# Editing a nanobody against a DUF1508 protein

The target is a DUF1508 domain-containing protein from Streptomycetaceae.

Target sequence: MTKGTGVSGTRCLVDMGADGRYGWRLVAQNGRVVARSGGCYEDHAGCRAAFAALCAGHATLAGGVQHTAGGNGWVWLLRDADGRTAALSGRSYERHSTCRTAYARFRALIAEEGPRWASTALR

Starting nanobody, numbered sequentially rather than by an antibody scheme: QVQLQESGGGLVQAGGSLKLSCTASGLTLNSYSVGWFRQIARKKREFVASILGELEIANYLDSVKGRFIISRDDAKNTLYLQMNSLKPEDTAVYYCAARWGFGDMLPAGEPRYWGQGTQVTVSS

In silico complex, binder last:
């Protein structure tokens, strides 16, 4: 079994929120949040399974960049087949081009590391 | 200990404006997805608008886009809904709602915290 982190040192962390539900964060080696879960999950196992499903099925999901409500930035979202938010950016970006690049890097990262993450999380 | 308190409702003529406020205690709004729902008499609560935590992602019900503006003042821990060009069909009890984390405010069961509601009545 592989115990190492991803190529970039990026790892998935699952935390319980203030309302007792769980969410995941994809965190780079330097601590930067690359992506977050869009949903909340009733237990740790369900949250891990949702991340694994994202990793396994990512290629069929639609996403893109959109403007923030305050008008000062851009965020990216990735939606599941039901139209719910499966994942979203860990931060907002000042420029559209920077956000688009971050989104493309996230898609590439999931494609590269996703199979390993999906296998590990399901255990 | 978590409380959401709405204010700013009232009676207004069609075409008019109102600004709703929701002051939170026991939670910090920028760590939550927060938003507004409304309940028209004898109907289910319907989503109106949301703003997602520190990312400031806003979503709106199609029928209010361009007329309603959601905003947040983190220093006052207060959520706002500016309602312009009001129509009689906007008449409802408006509720402030919150869920921890980021992401969608739908379905109506997603928020775990709710205010008591404020009545908005739009007359012709």

Every structure and outcome here is predicted by a model, and none has been measured.

## Trial 1

Q: What does E56D+A108V do to the starting design?

A: Computed binding barely moves, and the edits are dropped. In CDR2, the shorter D56 keeps the backbone hydrogen bond with target A69 and adds a bond to the backbone of target G70, without evident benefit. CDR3 position 108 has no lasting contact as alanine or valine.

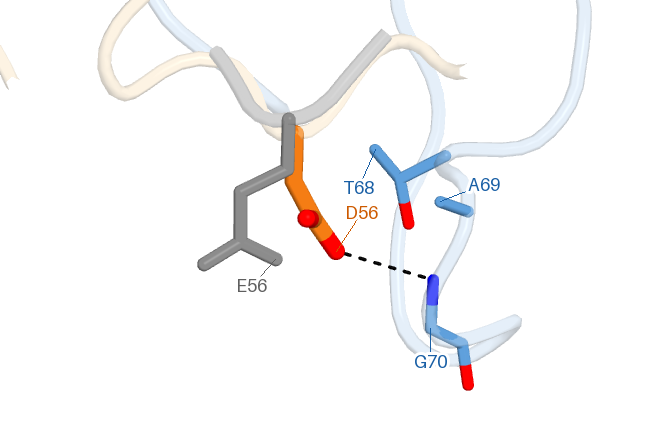
E56D beside target T68, A69 and G70, with the old side chain gray, the new one orange and target residues blue. These views use one predicted model apiece and draw its polar contacts as dashes; the text counts only contacts that most of the models share.

## Trial 2

Q: How does Y32L+Y113R fare?

A: Computed binding goes down sharply, so the starting design stays. Both binder tyrosines only graze the target's A18–D19 loop, and the variant cannot be placed reliably. Such light contacts do not explain so large a loss.

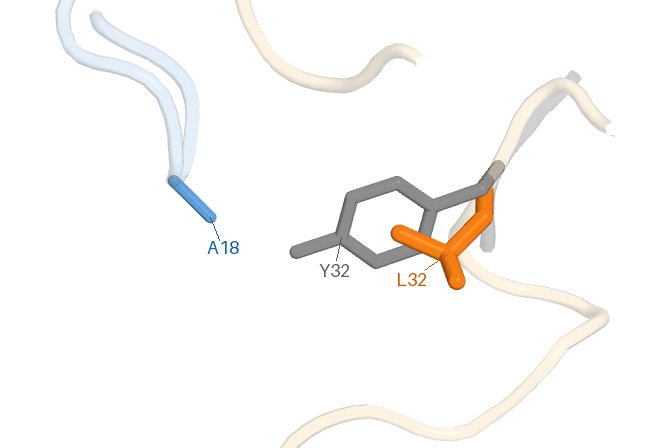
Y32L near target A18, with the variant laid onto the earlier design's pose.

## Trial 3

Q: What comes of E56D+L106F+P107R?

A: Computed binding holds about level, and nothing is kept. Binder D56 again reaches target G70. In CDR3, two positions without stable contacts now approach target R84: F106 brushes it, and R107 brings a like charge close. Binder E110 gains a salt bridge to that arginine, which may offset the repulsion.

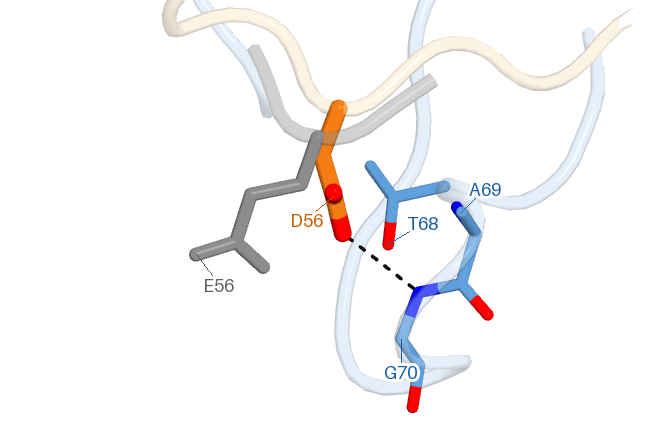
E56D with target T68, A69 and G70.

## Trial 4

Q: What happens with L55M+R112S?

A: The pair sends computed binding down and is discarded. Binder L55 had rested against target L88 and R91, while binder R112 lay against target D19 and R21 and formed a salt bridge with E42. The new pose is uncertain, but serine cannot supply that bridge, and flexible methionine may fit less snugly than leucine.

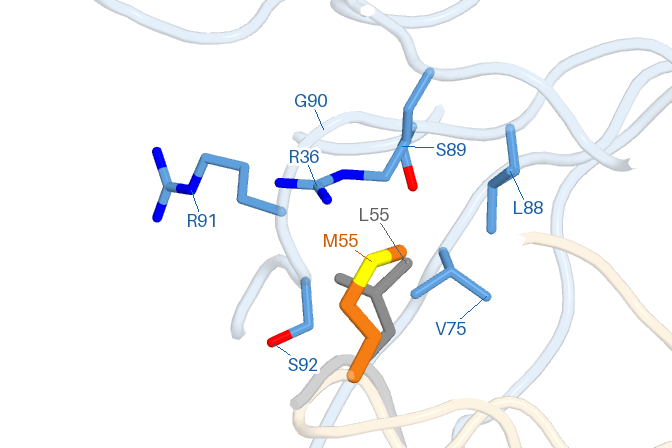
L55M among target R36, V75, L88 and R91.

## Trial 5

Q: Where does L55T+R99V+F102E lead?

A: Computed binding goes far down, leaving the starting design in place. Binder L55 had touched target L88, binder R99 had bonded to the backbone of target G38, and binder F102 had leaned on target R36. No dependable pose emerges. Losing nonpolar surface and a long hydrogen-bond donor together is a plausible cause.

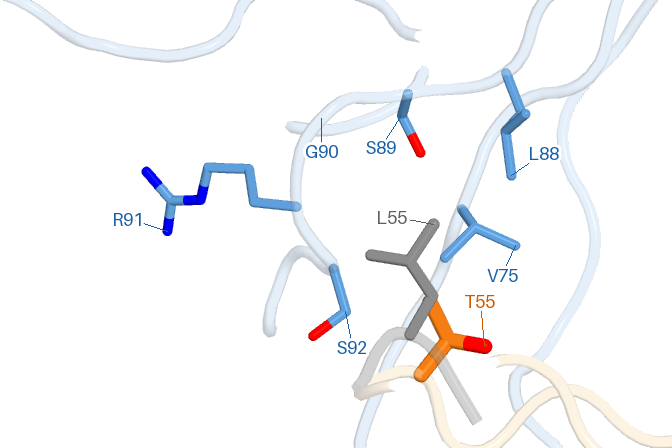
L55T near target V75, L88 and R91, with the variant overlaid on the earlier design's pose.

## Trial 6

Q: What is the effect of Y32S+G103F+E110D?

A: Computed binding goes down, and the set is dropped. Binder E110 had formed a salt bridge with target R21, while binder Y32 and G103 lightly touched target A18 and G38, respectively. A bulky ring replacing glycine could crowd or reshape CDR3, but the variant's placement is too uncertain to tell.

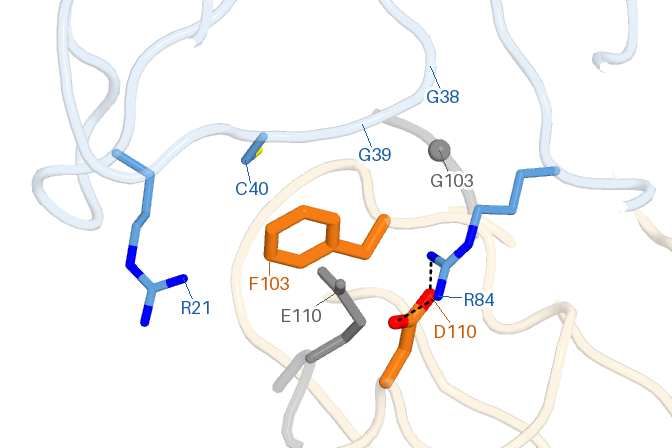
G103F+E110D with target R21, G38, C40 and R84.

## Trial 7

Q: How does the design respond to E56D+D104P+P107R?

A: Computed binding goes up by a large margin, making this the best design so far. Binder P104 gives up aspartate's hydrogen bonds to target T85 but still rests against it. Binder R107 now lies along target R84 despite their like charges and bonds to the backbone of target D82. Binder D56 adds its bond to target G70.

Unedited residues adjust too: binder W100 gains a backbone hydrogen bond to target D19, and binder F102 shifts its packing from target R36 to G17. Proline may stiffen CDR3 in a suitable shape, since the other two edits appear in trial 3 without a gain. D104P is not tested alone, however, so the credit belongs to the set.

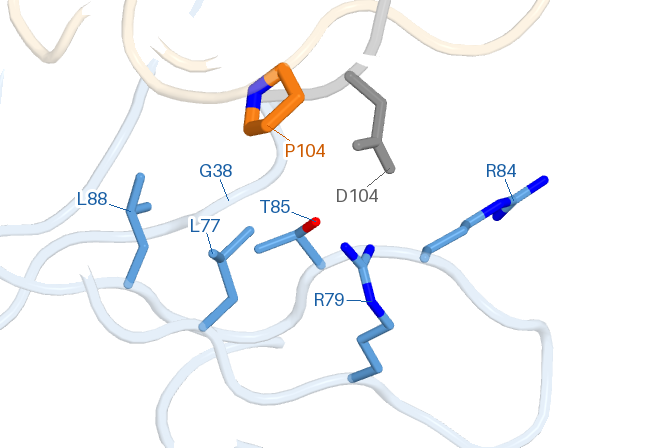
D104P among target G38, R84, T85 and L88.

## Trial 8

Q: What does Y32N+R99Y do to the best design so far?

A: It drives computed binding steeply down and is not kept. Binder R99 had bonded to the backbone of target G38 and touched C40, and binder Y32 had skimmed target A18 and D19. The model finds no convincing pose. A rigid tyrosine may be unable to follow arginine's path, though the CDR1 edit could also matter.

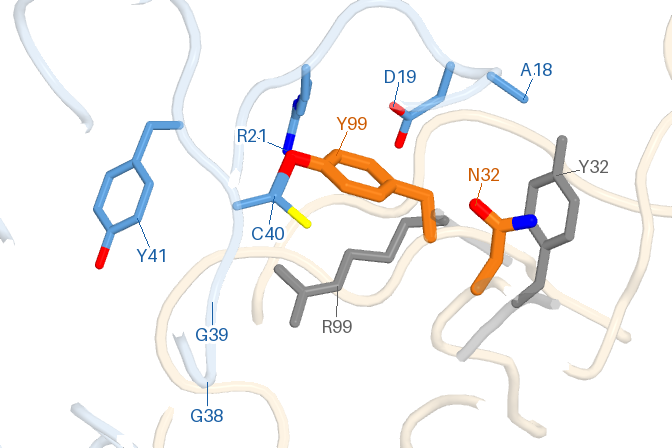
Y32N+R99Y with target A18, D19, G38 and C40.

## Trial 9

Q: How does E54P+A58M+R112Y turn out?

A: Computed binding goes down heavily, and all three edits are discarded. They remove two salt bridges, binder E54 to target R36 and binder R112 to target E42, and enlarge a side chain that only grazed target Q66 and A69. Lost charge pairing may contribute, but there is no trustworthy pose to check.

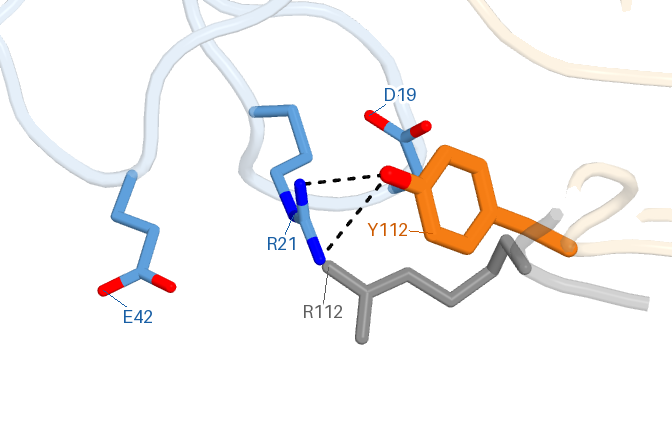
R112Y beside target D19, R21 and E42.

## Trial 10

Q: What follows from W100G+M105D+G109S?

A: Computed binding goes down, so the trial 7 design stays. Binder G100 retains the backbone bond to target D19 but loses tryptophan's packing across target G17, A18 and D19. Binder D105 and S109 add bonds to the backbones of target T85 and C40, while binder R99 loses its bond to target G38. The new polar contacts may not make up for the missing ring.

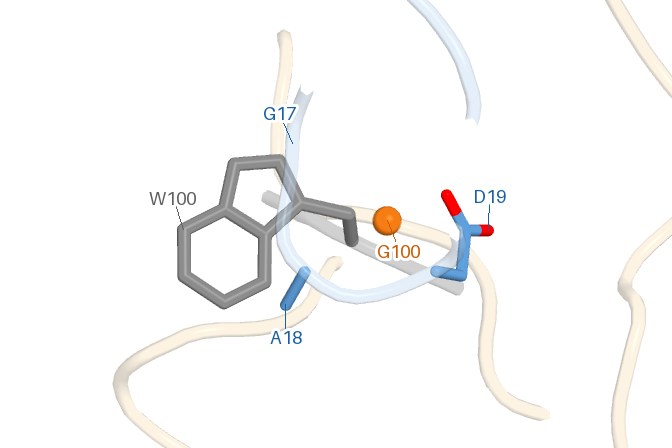
W100G beside target G17, A18 and D19.

## Trial 11

Q: What about L55I+F102N+R107L?

A: These edits take computed binding far down and are dropped. Binder F102 had nestled against target G17, Y22, G23 and C40, where the glycines probably leave room for a flat ring that asparagine cannot mimic. Binder L55 had touched target R36, L88 and R91, and binder R107 had bonded to target D82. With the new pose unresolved, any of the three could be responsible.

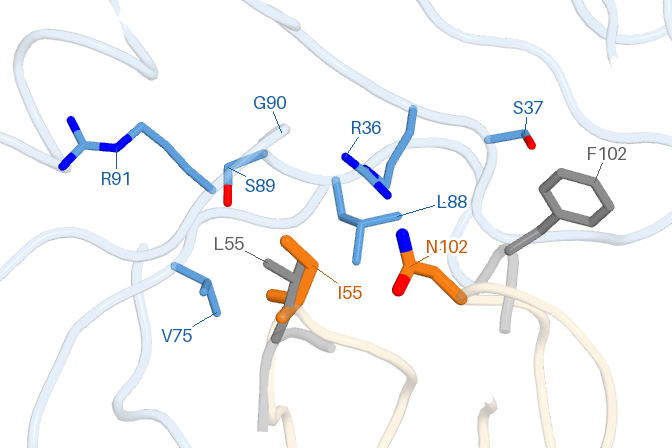
L55I+F102N with target R36, V75, L88 and R91.

## Trial 12

Q: What results from R99M+F102L+P111V?

A: Computed binding goes down sharply, and nothing carries forward. At binder position 99, methionine cannot make arginine's hydrogen bond to target G38, and at 102, leucine stays nonpolar but lacks the ring. Binder P111 had only brushed target R21. The pose is doubtful, but the result suggests that nonpolar bulk alone is not enough in this loop.

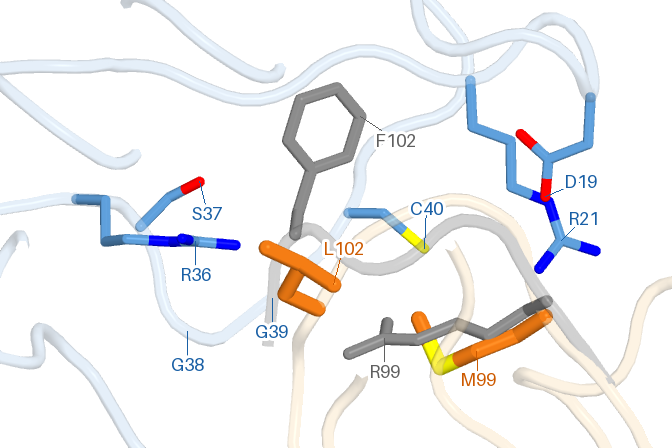
R99M+F102L near target R21, R36, G38 and C40, with the variant laid onto the earlier design's pose.

## Trial 13

Q: How does A108V+E110D compare with the best design so far?

A: Computed binding is essentially unchanged, and the pair is not adopted. Binder V108 again finds no lasting partner. Binder D110 keeps the backbone bond to target R21 and adds a salt bridge with target R84. Surface salt bridges often gain little because water competes for both charges, which may be the case here.

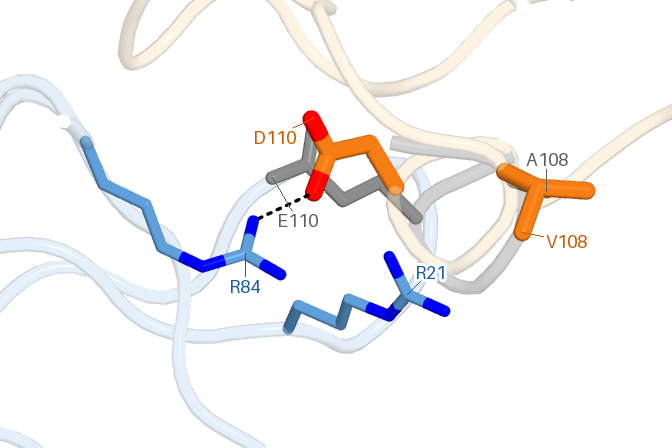
A108V+E110D with target R21 and R84.

## Trial 14

Q: What does M105D+L106F do?

A: Computed binding goes up, and both edits join the best design so far. Binder M105 had no stable contact, whereas D105 pairs backbone to backbone with target G38, touches target R84, and bonds to both the backbone and side chain of target T85. Binder F106 loses leucine's faint contacts, and binder P104 gains packing against target G38 and L88.

A short acid seems well suited to this polar patch beside an arginine. Yet M105D belongs to a losing set in trial 10 and L106F to a neutral one in trial 3, so neither earns the credit alone.

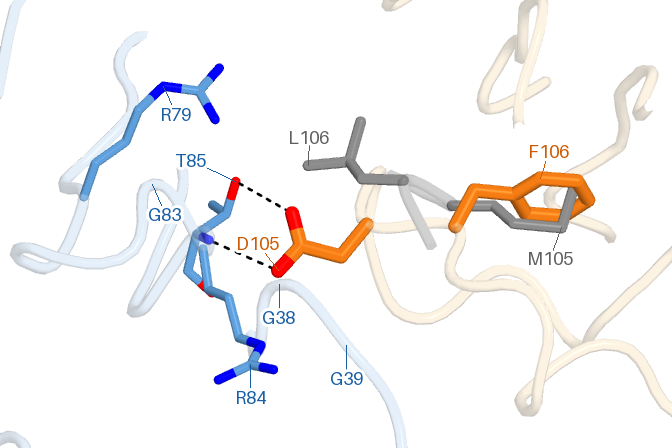
M105D+L106F among target G38, G83, R84 and T85.

## Trial 15

Q: How does D56R+W100I+R112Q fare?

A: Computed binding goes down a long way, and the edits are discarded. They reverse the binder's charge beside target T68–G70, remove its ring from target G17 and A18, and take away its positive charge near acidic target D19. Each could plausibly hurt, but the variant has no reliable pose.

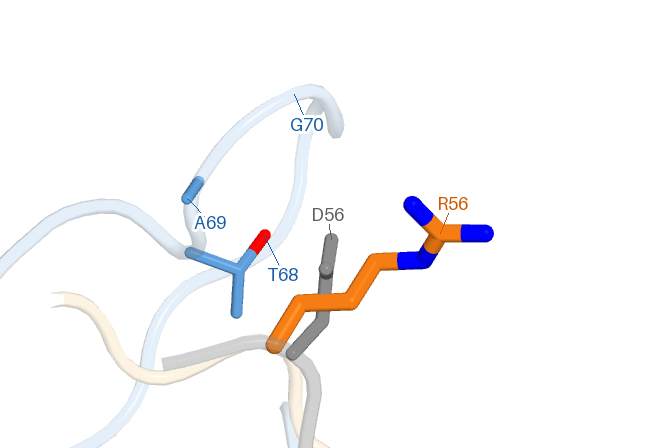
D56R beside target T68, A69 and G70.

## What the predictions favor

The best design overall comes from trial 14 and carries E56D+D104P+M105D+L106F+P107R. Its computed binding is far above that of the start, and its interface is predicted with confidence.

Final sequence: QVQLQESGGGLVQAGGSLKLSCTASGLTLNSYSVGWFRQIARKKREFVASILGELDIANYLDSVKGRFIISRDDAKNTLYLQMNSLKPEDTAVYYCAARWGFGPDFRAGEPRYWGQGTQVTVSS

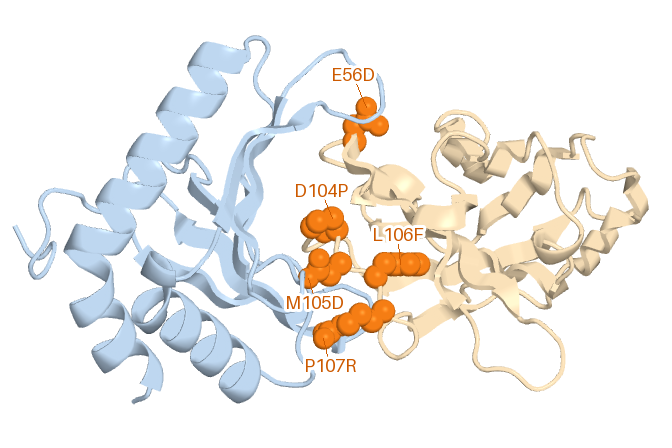
The final complex, with the target pale blue, the binder pale orange and side chains that differ from the start as orange spheres.

The predictions favor an interface carried by CDR3 and supported by CDR2. In CDR3, they favor aromatic rings at 100 and 102, lying against small target residues such as G17, A18 and G23. They also favor proline at 104 and aspartate at 105, facing target G38 and T85, although each arrives with other edits. Binder arginines 99, 107 and 112 meet target C40, R84 and D19, respectively.

In CDR2, the favored pattern is an acid at 54 for target R36, nonpolar side chains at 55 and 57 for target L88 and V75, and a backbone bond from 56 to target A69. Either acid appears acceptable at binder positions 56 and 110, as does alanine or valine at 108.

The predictions argue against replacing binder Y32, L55, R99, W100, F102 or R112. Every set that does so lowers computed binding, although none of these positions is tested alone. An extra hydrogen bond or salt bridge does not guarantee a predicted gain, so polar contacts are best added while the aromatic packing stays intact.